Mutational analysis of a minibinder against a Methanocella polyferredoxin

The target was the 4(4Fe-4S) polyferredoxin from Methanocella.

Target sequence: MARLTKNDNVCIHCHRCEAICTWAHESAFNPKRGRIIVDLEFPDVHKIRICIQCGRCADACPMDAFYQDFNLLTTSEQGIFRLDEDKCVGCGECVQVCPTNVLQFFPDIRMPRKCDFCLGEPQCVKYCPTHALSWALG

Starting binder sequence: QYEVEVIFKSKIHAKELIIYSGDDIIFDMPVDIKIVKIYWESERKITKIKLIDENGKEIIILIN

Computed backbone of the complex, before any changes:
Amino acid sequence: MARLTKNDNVCIHCHRCEAICTWAHESAFNPKRGRIIVDLEFPDVHKIRICIQCGRCADACPMDAFYQDFNLLTTSEQGIFRLDEDKCVGCGECVQVCPTNVLQFFPDIRMPRKCDFCLGEPQCVKYCPTHALSWALG
Amino acid sequence: QYEVEVIFKSKIHAKELIIYSGDDIIFDMPVDIKIVKIYWESERKITKIKLIDENGKEIIILIN
């Protein structure tokens, strides 16, 4: 099973993962628009919010706009949940049900920002300097 | 909250991206990517963006 995992305790709050995530998907650096979120609730709480591919967003979508893409991972029997942008009406129901609160919806972008594990090559893991993020195919 | 958008005329093969607020570095990341656009939202006013290209040349964008 392909899995992105996190360790909040070693995160240094550099926001590199957010910035590279936006670059990988939108060709622009913008850490505020990442499909991974690093919270800093100073002084006491640090959380990395990641997509766990649970599918609750797909279950909640009234337009059935999320699908599992089984062609993106060569060794995983699970698909990656992806958004069909043609079906999305911008309702935001998926954001409300995300158990990690990582799915974002912006007023100027009428679609949720759904993590897709960078199609099996997660850039957030590649650019994390403390290895607070890990990726495993099995 | 502050926003900055920089669009380059051509792709820049960047090896490092650095964002400044005054004299302070607020973001610094080694990269290996071809950048056409930087789009940044920050609590602090962004005053300078520096890229270091594949040849070690500094590309400096002053933000006002």
């Amino acid at each position: 099973m392909a899995r992105l995992t996190k360790n909040d305790n070693v995160c240094i709050h550099c926001h590199r993962c957010e910035a590279i995530c936006t670059w990988a998907h939108e060709s622009a650096f913008n850490p505020k628009r990442g499909r991974i979120i690093v919270d800093l609730e100073f002084p006491d709480v640090h959380k990395i919010r990641i997509c766990i591919q649970c599918g609750r967003c797909a279950d909640a979508c009234p337009m059935d706009a999320f699908y599992q893409d089984f062609n993106l991972l060569t060794t995983s029997e699970q698909g990656i949940f992806r958004l069909d942008e043609d079906k999305c009406v911008g309702c935001g129901e998926c954001v409300q049900v995300c158990p990690t609160n990582v799915l974002q919806f912006f007023p100027d972008i009428r679609m949720p920002r759904k993590c897709d594990f960078c199609l099996g090559e997660p850039q957030c893991v590649k650019y994390c300097p403390t290895h607070a993020l890990s990726w495993a195919l099995g | 909250q502050y926003e900055v958008e920089v669009i380059f005329k051509s792709k820049i093969h960047a090896k490092e991206l650095i964002i400044y607020s005054g004299d302070d570095i607020i973001f610094d990341m080694p990269v290996d990517i071809k950048i056409v656009k930087i789009y940044w939202e920050s609590e602090r006013k962004i005053t300078k963006i520096k890229l270091i290209d594949e040849n070690g040349k500094e590309i400096i964008i002053l933000i006002n």

All structures and effects described here were predicted computationally and have not been verified by measurement.

The first design changed binder Ile33 to Val and Ile35 to Ala, and was predicted to be roughly affinity-neutral. Both isoleucines had rested against target Trp23 and Phe29. Val33, in a loop, kept these contacts, whereas Ala35, in strand 4, only grazed the two rings. Binder Val31 reached target Phe29, possibly compensating, and binder Glu41 lost its hydrogen bond to target Asn30. The starting design remained the parent sequence, the basis for further mutation.

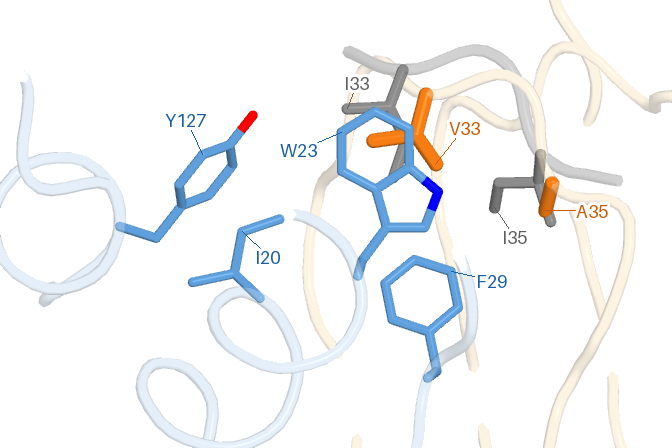
Ile33 to Val and Ile35 to Ala, with old side chains gray, new ones orange, and target Ile20, Trp23, Phe29 and Tyr127 blue. The close-ups each come from a single predicted structure, whose polar contacts are dashed; a bond that most other predictions lack is treated as absent in the text.

Mutating binder Lys11 to Pro and His13 to Tyr seemed to leave predicted binding about the same. Neither loop position made lasting contact with the target before or after. Binder Ile35 lost its packing against target Trp23, and binder Glu41 its hydrogen bond, at no apparent cost. Neither mutation was kept.

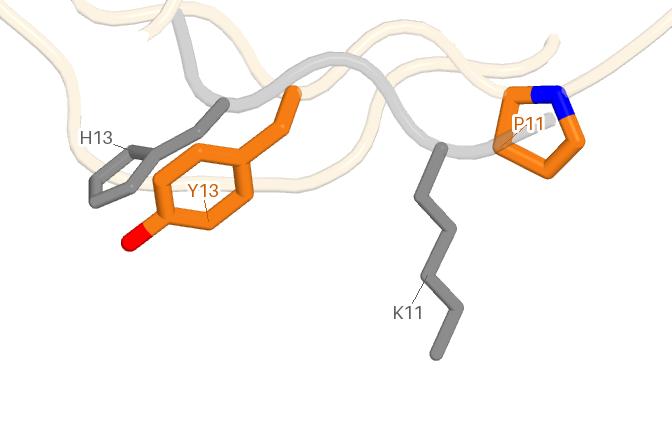
Lys11 to Pro and His13 to Tyr, with no target residue near enough to draw.

With binder Ala14 to Met and Lys37 to Glu, the design far outperformed the parent sequence in predicted binding. Lys37 had only brushed the target, but Glu37 lay against target Ala28 and formed a backbone-to-backbone hydrogen bond with target Phe29. Binder Met29, Val31 and Val36 also closed around that phenylalanine, although binder Ile35 and Glu41 lost interactions. Better strand pairing and burial of the ring may explain the gain, but a contribution from Met14, which made no steady contact, could not be excluded. Both mutations were carried forward.

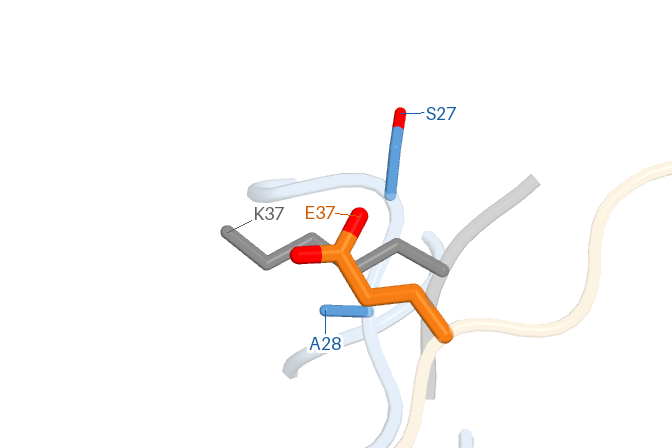
Lys37 to Glu, beside target Ser27 and Ala28.

Changing binder Ile33 to Val and Glu41 to Ser was predicted to be affinity-enhancing. Val33 preserved the hydrophobic contacts with target Trp23 and Phe29, while the short Ser41 scarcely reached target Lys32, against which Glu41 had rested. These contacts did not explain the improvement. Both mutations entered the parent sequence.

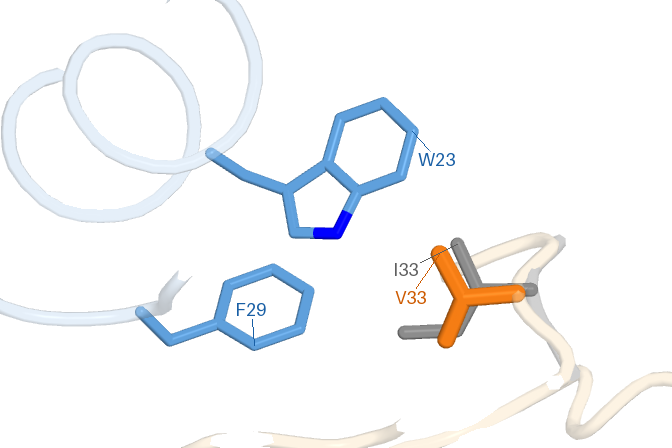
Ile33 to Val, beside target Trp23 and Phe29.

Mutating binder Met29 to Ser and Glu37 to Arg appeared to hurt modelled binding. From strand 3, Met29 had spanned target Arg16, Ile20, Phe29 and Tyr127; serine reached only Arg16. Arg37 retained the contacts of Glu37, so lost hydrophobic packing was the likelier cause, though the charge reversal was not tested alone. The parent sequence was retained.

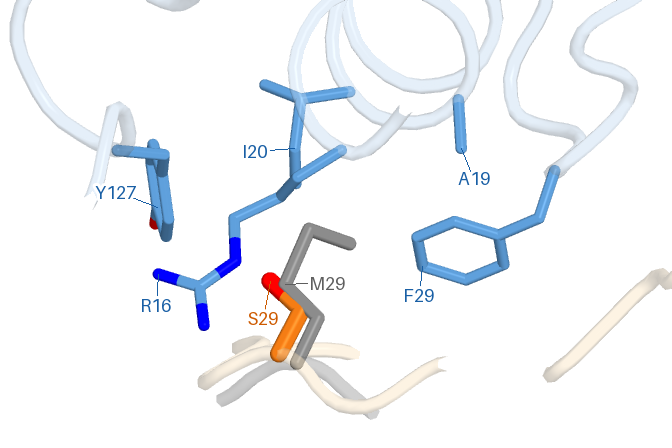
Met29 to Ser, with target Arg16, Ala19, Ile20, Phe29 and Tyr127.

The design carrying binder Phe27 to Asn and Val33 to Leu fell far below the parent sequence in predicted binding and was discarded. Phe27 had covered target Arg16 and Ala19, a helical surface that a small polar amide would probably fit less well. No reliable complex was obtained, so the new contacts were unknown.

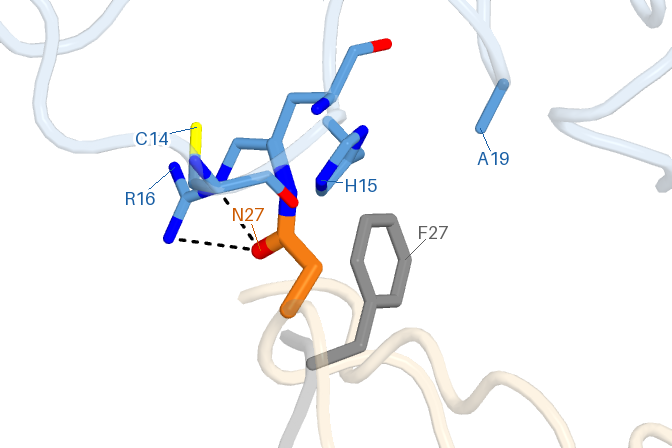
Phe27 to Asn, with target Cys14, His15, Arg16 and Ala19.

Changing binder Glu37 to Val and Ile38 to Tyr was predicted to be strongly affinity-reducing. Val37 still met target Ala28 and bonded to the backbone of target Phe29, and Tyr38 still lay against that residue. Binder Trp40, however, lost target Ala19. The larger ring may have disturbed the seating of strand 4, although the contacts hardly explained so large a decline. Neither mutation was kept.

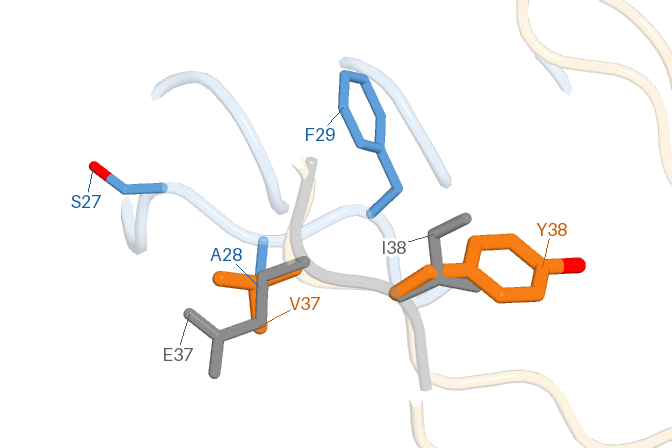
Glu37 to Val and Ile38 to Tyr, with target Ser27, Ala28 and Phe29.

Mutating binder Met29 to Phe and Tyr39 to Met seemed to hurt predicted binding severely, and the binder could not be placed with confidence. A rigid ring may not fit where flexible Met29 had lain, and removing Tyr39 may have weakened packing against target Ala28 and Asn30. The parent sequence was unchanged.

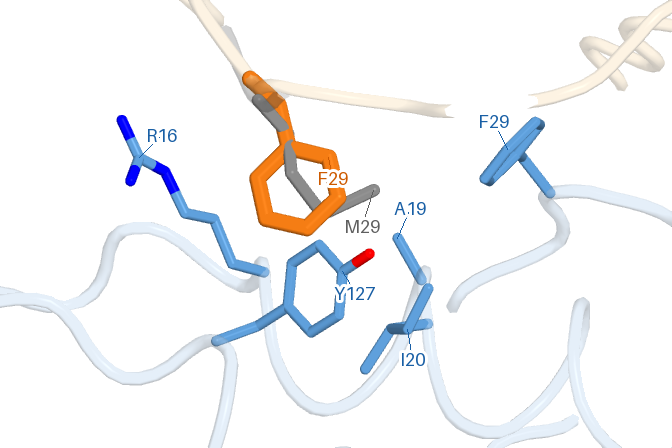
Met29 to Phe, overlaid on the parent pose, with target Arg16, Ala19, Ile20, Phe29 and Tyr127.

With binder Pro30 to Val and Ile35 to Arg, the design greatly underperformed the parent sequence in computed binding and was dropped. Pro30 had contacted target Tyr127, while Ile35 had only skimmed target Trp23. Losing proline's backbone constraint or adding a charge could have been responsible, but no dependable structure emerged to distinguish them.

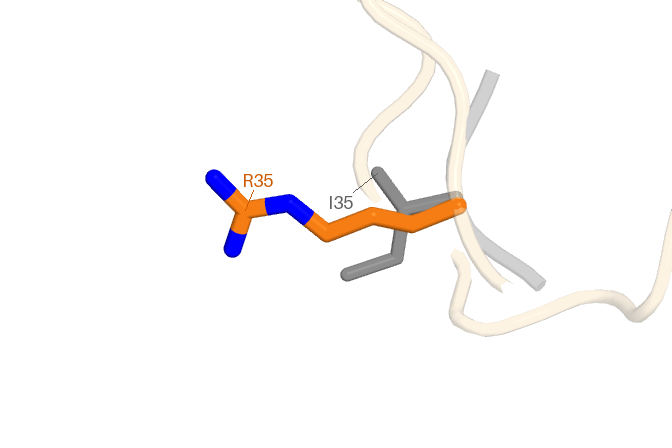
Ile35 to Arg, with no target residue near enough to draw.

Changing binder Asp28 to Gln and Met29 to Glu was predicted to reduce affinity sharply and left the binding mode unresolved. Neutral glutamine could not reproduce the salt bridge from Asp28 to target Arg16, and glutamate would presumably be costly to bury near target Ile20 and Phe29. Both mutations were discarded.

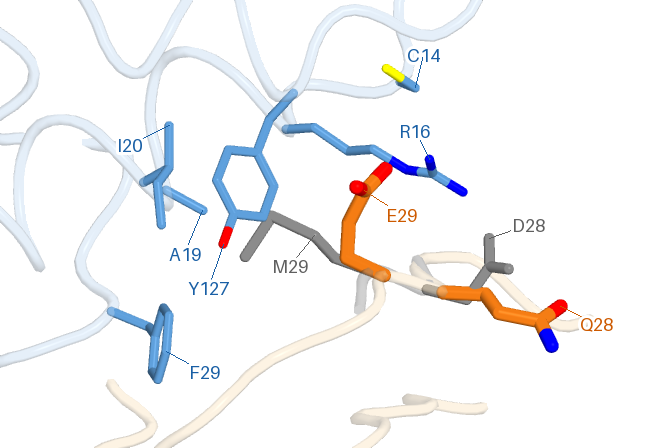
Asp28 to Gln and Met29 to Glu, overlaid on the parent pose, with target residues including Arg16, Ile20, Phe29 and Tyr127.

Mutating binder Met29 to Leu and Val36 to Arg appeared to hurt modelled binding greatly. Leu29 kept target Arg16 and Phe29 but missed Ile20 and Tyr127, and Arg36 left target Phe29 for a glancing contact with Ser27. New contacts, including a backbone hydrogen bond from binder Lys34 to target Trp23, came with further losses, including the salt bridge to target Arg16. Thinner hydrophobic packing plausibly outweighed the gains, and the parent sequence was retained.

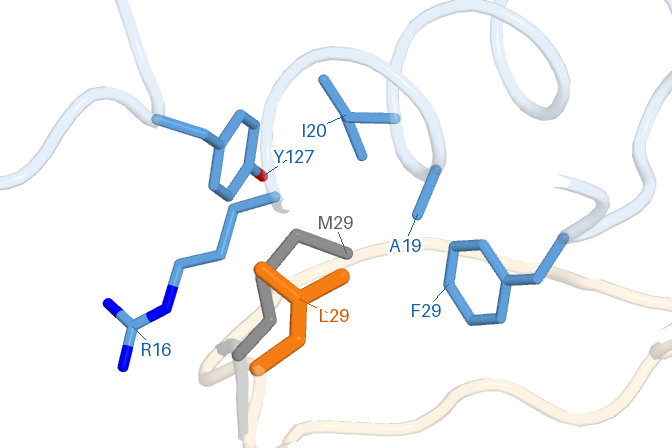
Met29 to Leu, with target Arg16, Ala19, Ile20, Phe29 and Tyr127.

The design combining binder Phe27 to Glu, Asp28 to Ala and Val33 to Leu stood far below the parent sequence in predicted binding. It gave no trustworthy complex and was not kept. Removing both the aromatic ring and the aspartate that had engaged target Arg16 offered one explanation, though Leu33 may also have contributed.

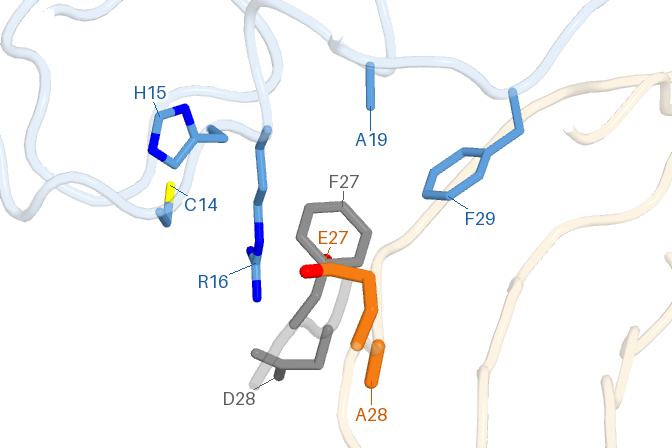
Phe27 to Glu and Asp28 to Ala, with target Cys14, His15, Arg16, Ala19 and Phe29.

Changing binder Phe27 to Glu, Met29 to Glu and Val33 to Met was predicted to be strongly affinity-reducing, again without a well-defined complex. Two hydrophobic side chains facing the target helix became acids, and any attraction to target Arg16 presumably could not replace their packing. The design was set aside.

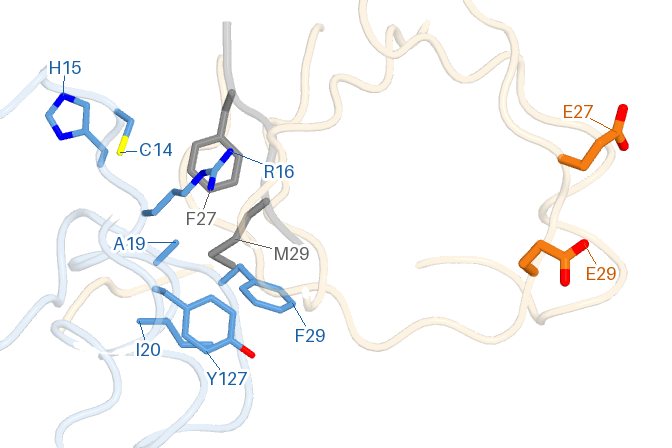
Phe27 to Glu and Met29 to Glu, overlaid on the parent pose, with target residues including Arg16, Ala19, Ile20 and Tyr127.

Mutating binder Asp28 to Glu and Ile38 to Phe seemed to hurt predicted binding. Glu28 kept the backbone hydrogen bond to target Arg16 but lost the salt bridge, and Phe38 made only marginal contact with target Phe29. Binder Trp40 lost target Ala19, as it had alongside Tyr38, suggesting that aromatic rings fitted poorly at position 38. Neither mutation was kept.

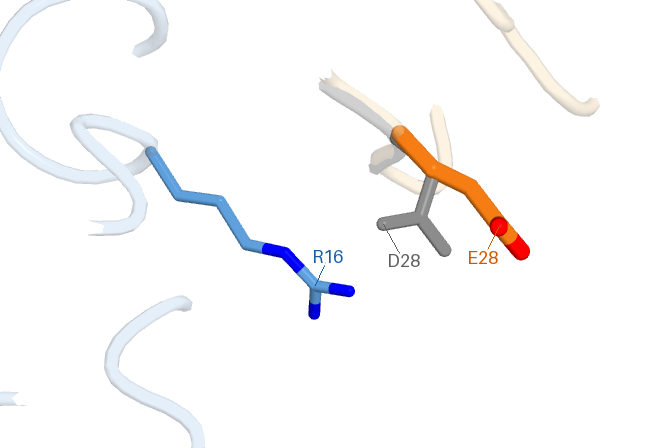
Asp28 to Glu, beside target Arg16.

With binder Lys11 to Asn, Leu17 to Phe and Asp28 to Ser, the design outperformed the parent sequence in predicted binding. Asn11 made no steady contact, and Phe17, in strand 2, replaced leucine against target Phe29. Ser28 kept the backbone hydrogen bond to target Arg16 without the salt bridge, which thus appeared dispensable. Binder Phe27 shifted from target Ala19 to His15, binder Met29 picked up Ala19, and binder Val33 lost target Phe29. Aromatic packing or a reseated strand 3 may have helped, but no mutation was isolated. All three were carried forward.

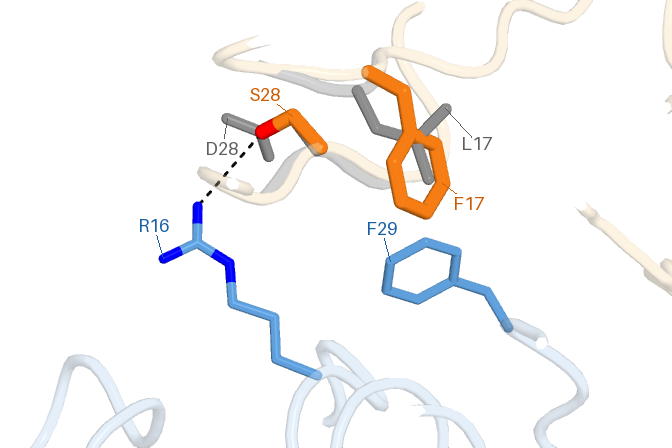
Asp28 to Ser and Leu17 to Phe, with target Arg16 and Phe29.

Changing binder Val33 to Arg and Glu37 to Ala was predicted to reduce affinity greatly. Arg33 kept target Trp23 and hydrogen-bonded to target Gln123 and Tyr127, but brought its positive charge close to target Lys126. Ala37 retained its backbone bond but lost target Ala28. Binder Lys34 and Ile35 gained contacts, while binder Phe27, Met29 and Val36 lost some. Repulsion and lost packing may have outweighed the new bonds, and the parent sequence was retained.

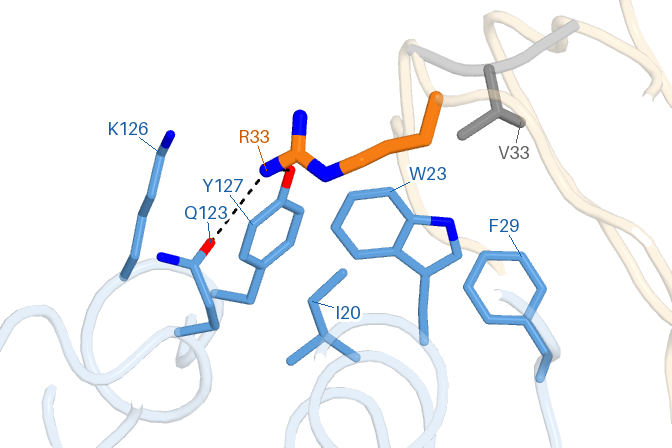
Val33 to Arg, with target Ile20, Trp23, Phe29, Gln123, Lys126 and Tyr127.

The best design overall carried binder Lys11 to Asn, Ala14 to Met, Leu17 to Phe, Asp28 to Ser, Ile33 to Val, Lys37 to Glu and Glu41 to Ser. Its interface was modelled with confidence, and its predicted binding far exceeded that of the starting design.

Final binder sequence: QYEVEVIFKSNIHMKEFIIYSGDDIIFSMPVDVKIVEIYWSSERKITKIKLIDENGKEIIILIN

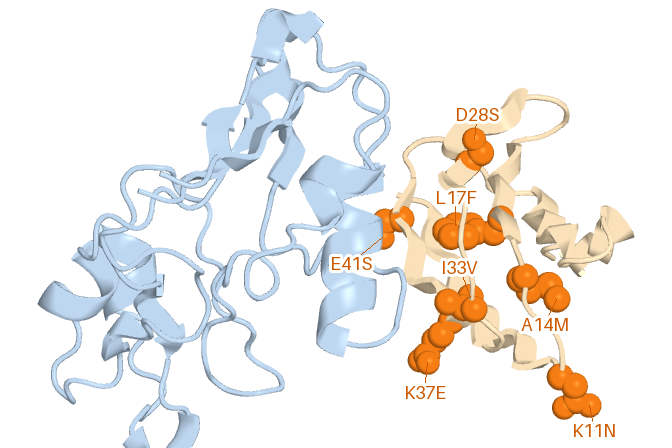
The final complex, with the target pale blue, the binder pale orange and side chains that differ from the start as orange spheres.

The predictions favored a binder that surrounded target Phe29 with hydrophobic side chains, here Phe17, Met29, Val31, Val36 and Ile38, and paired with its backbone through Glu37 and Tyr39. Along the adjoining target surface, they favored an aromatic ring at binder position 27, a long, flexible methionine at 29, a backbone hydrogen bond from 28 to target Arg16, and a compact valine at 33 against target Trp23. Binder Trp40, never mutated, covered target Ala19 and Pro31. Although mutations were always tested in combination, the predictions argued against replacing binder Met29, and against polar or acidic residues at 27, aromatic rings at 38, and arginine at 33, 35 or 36.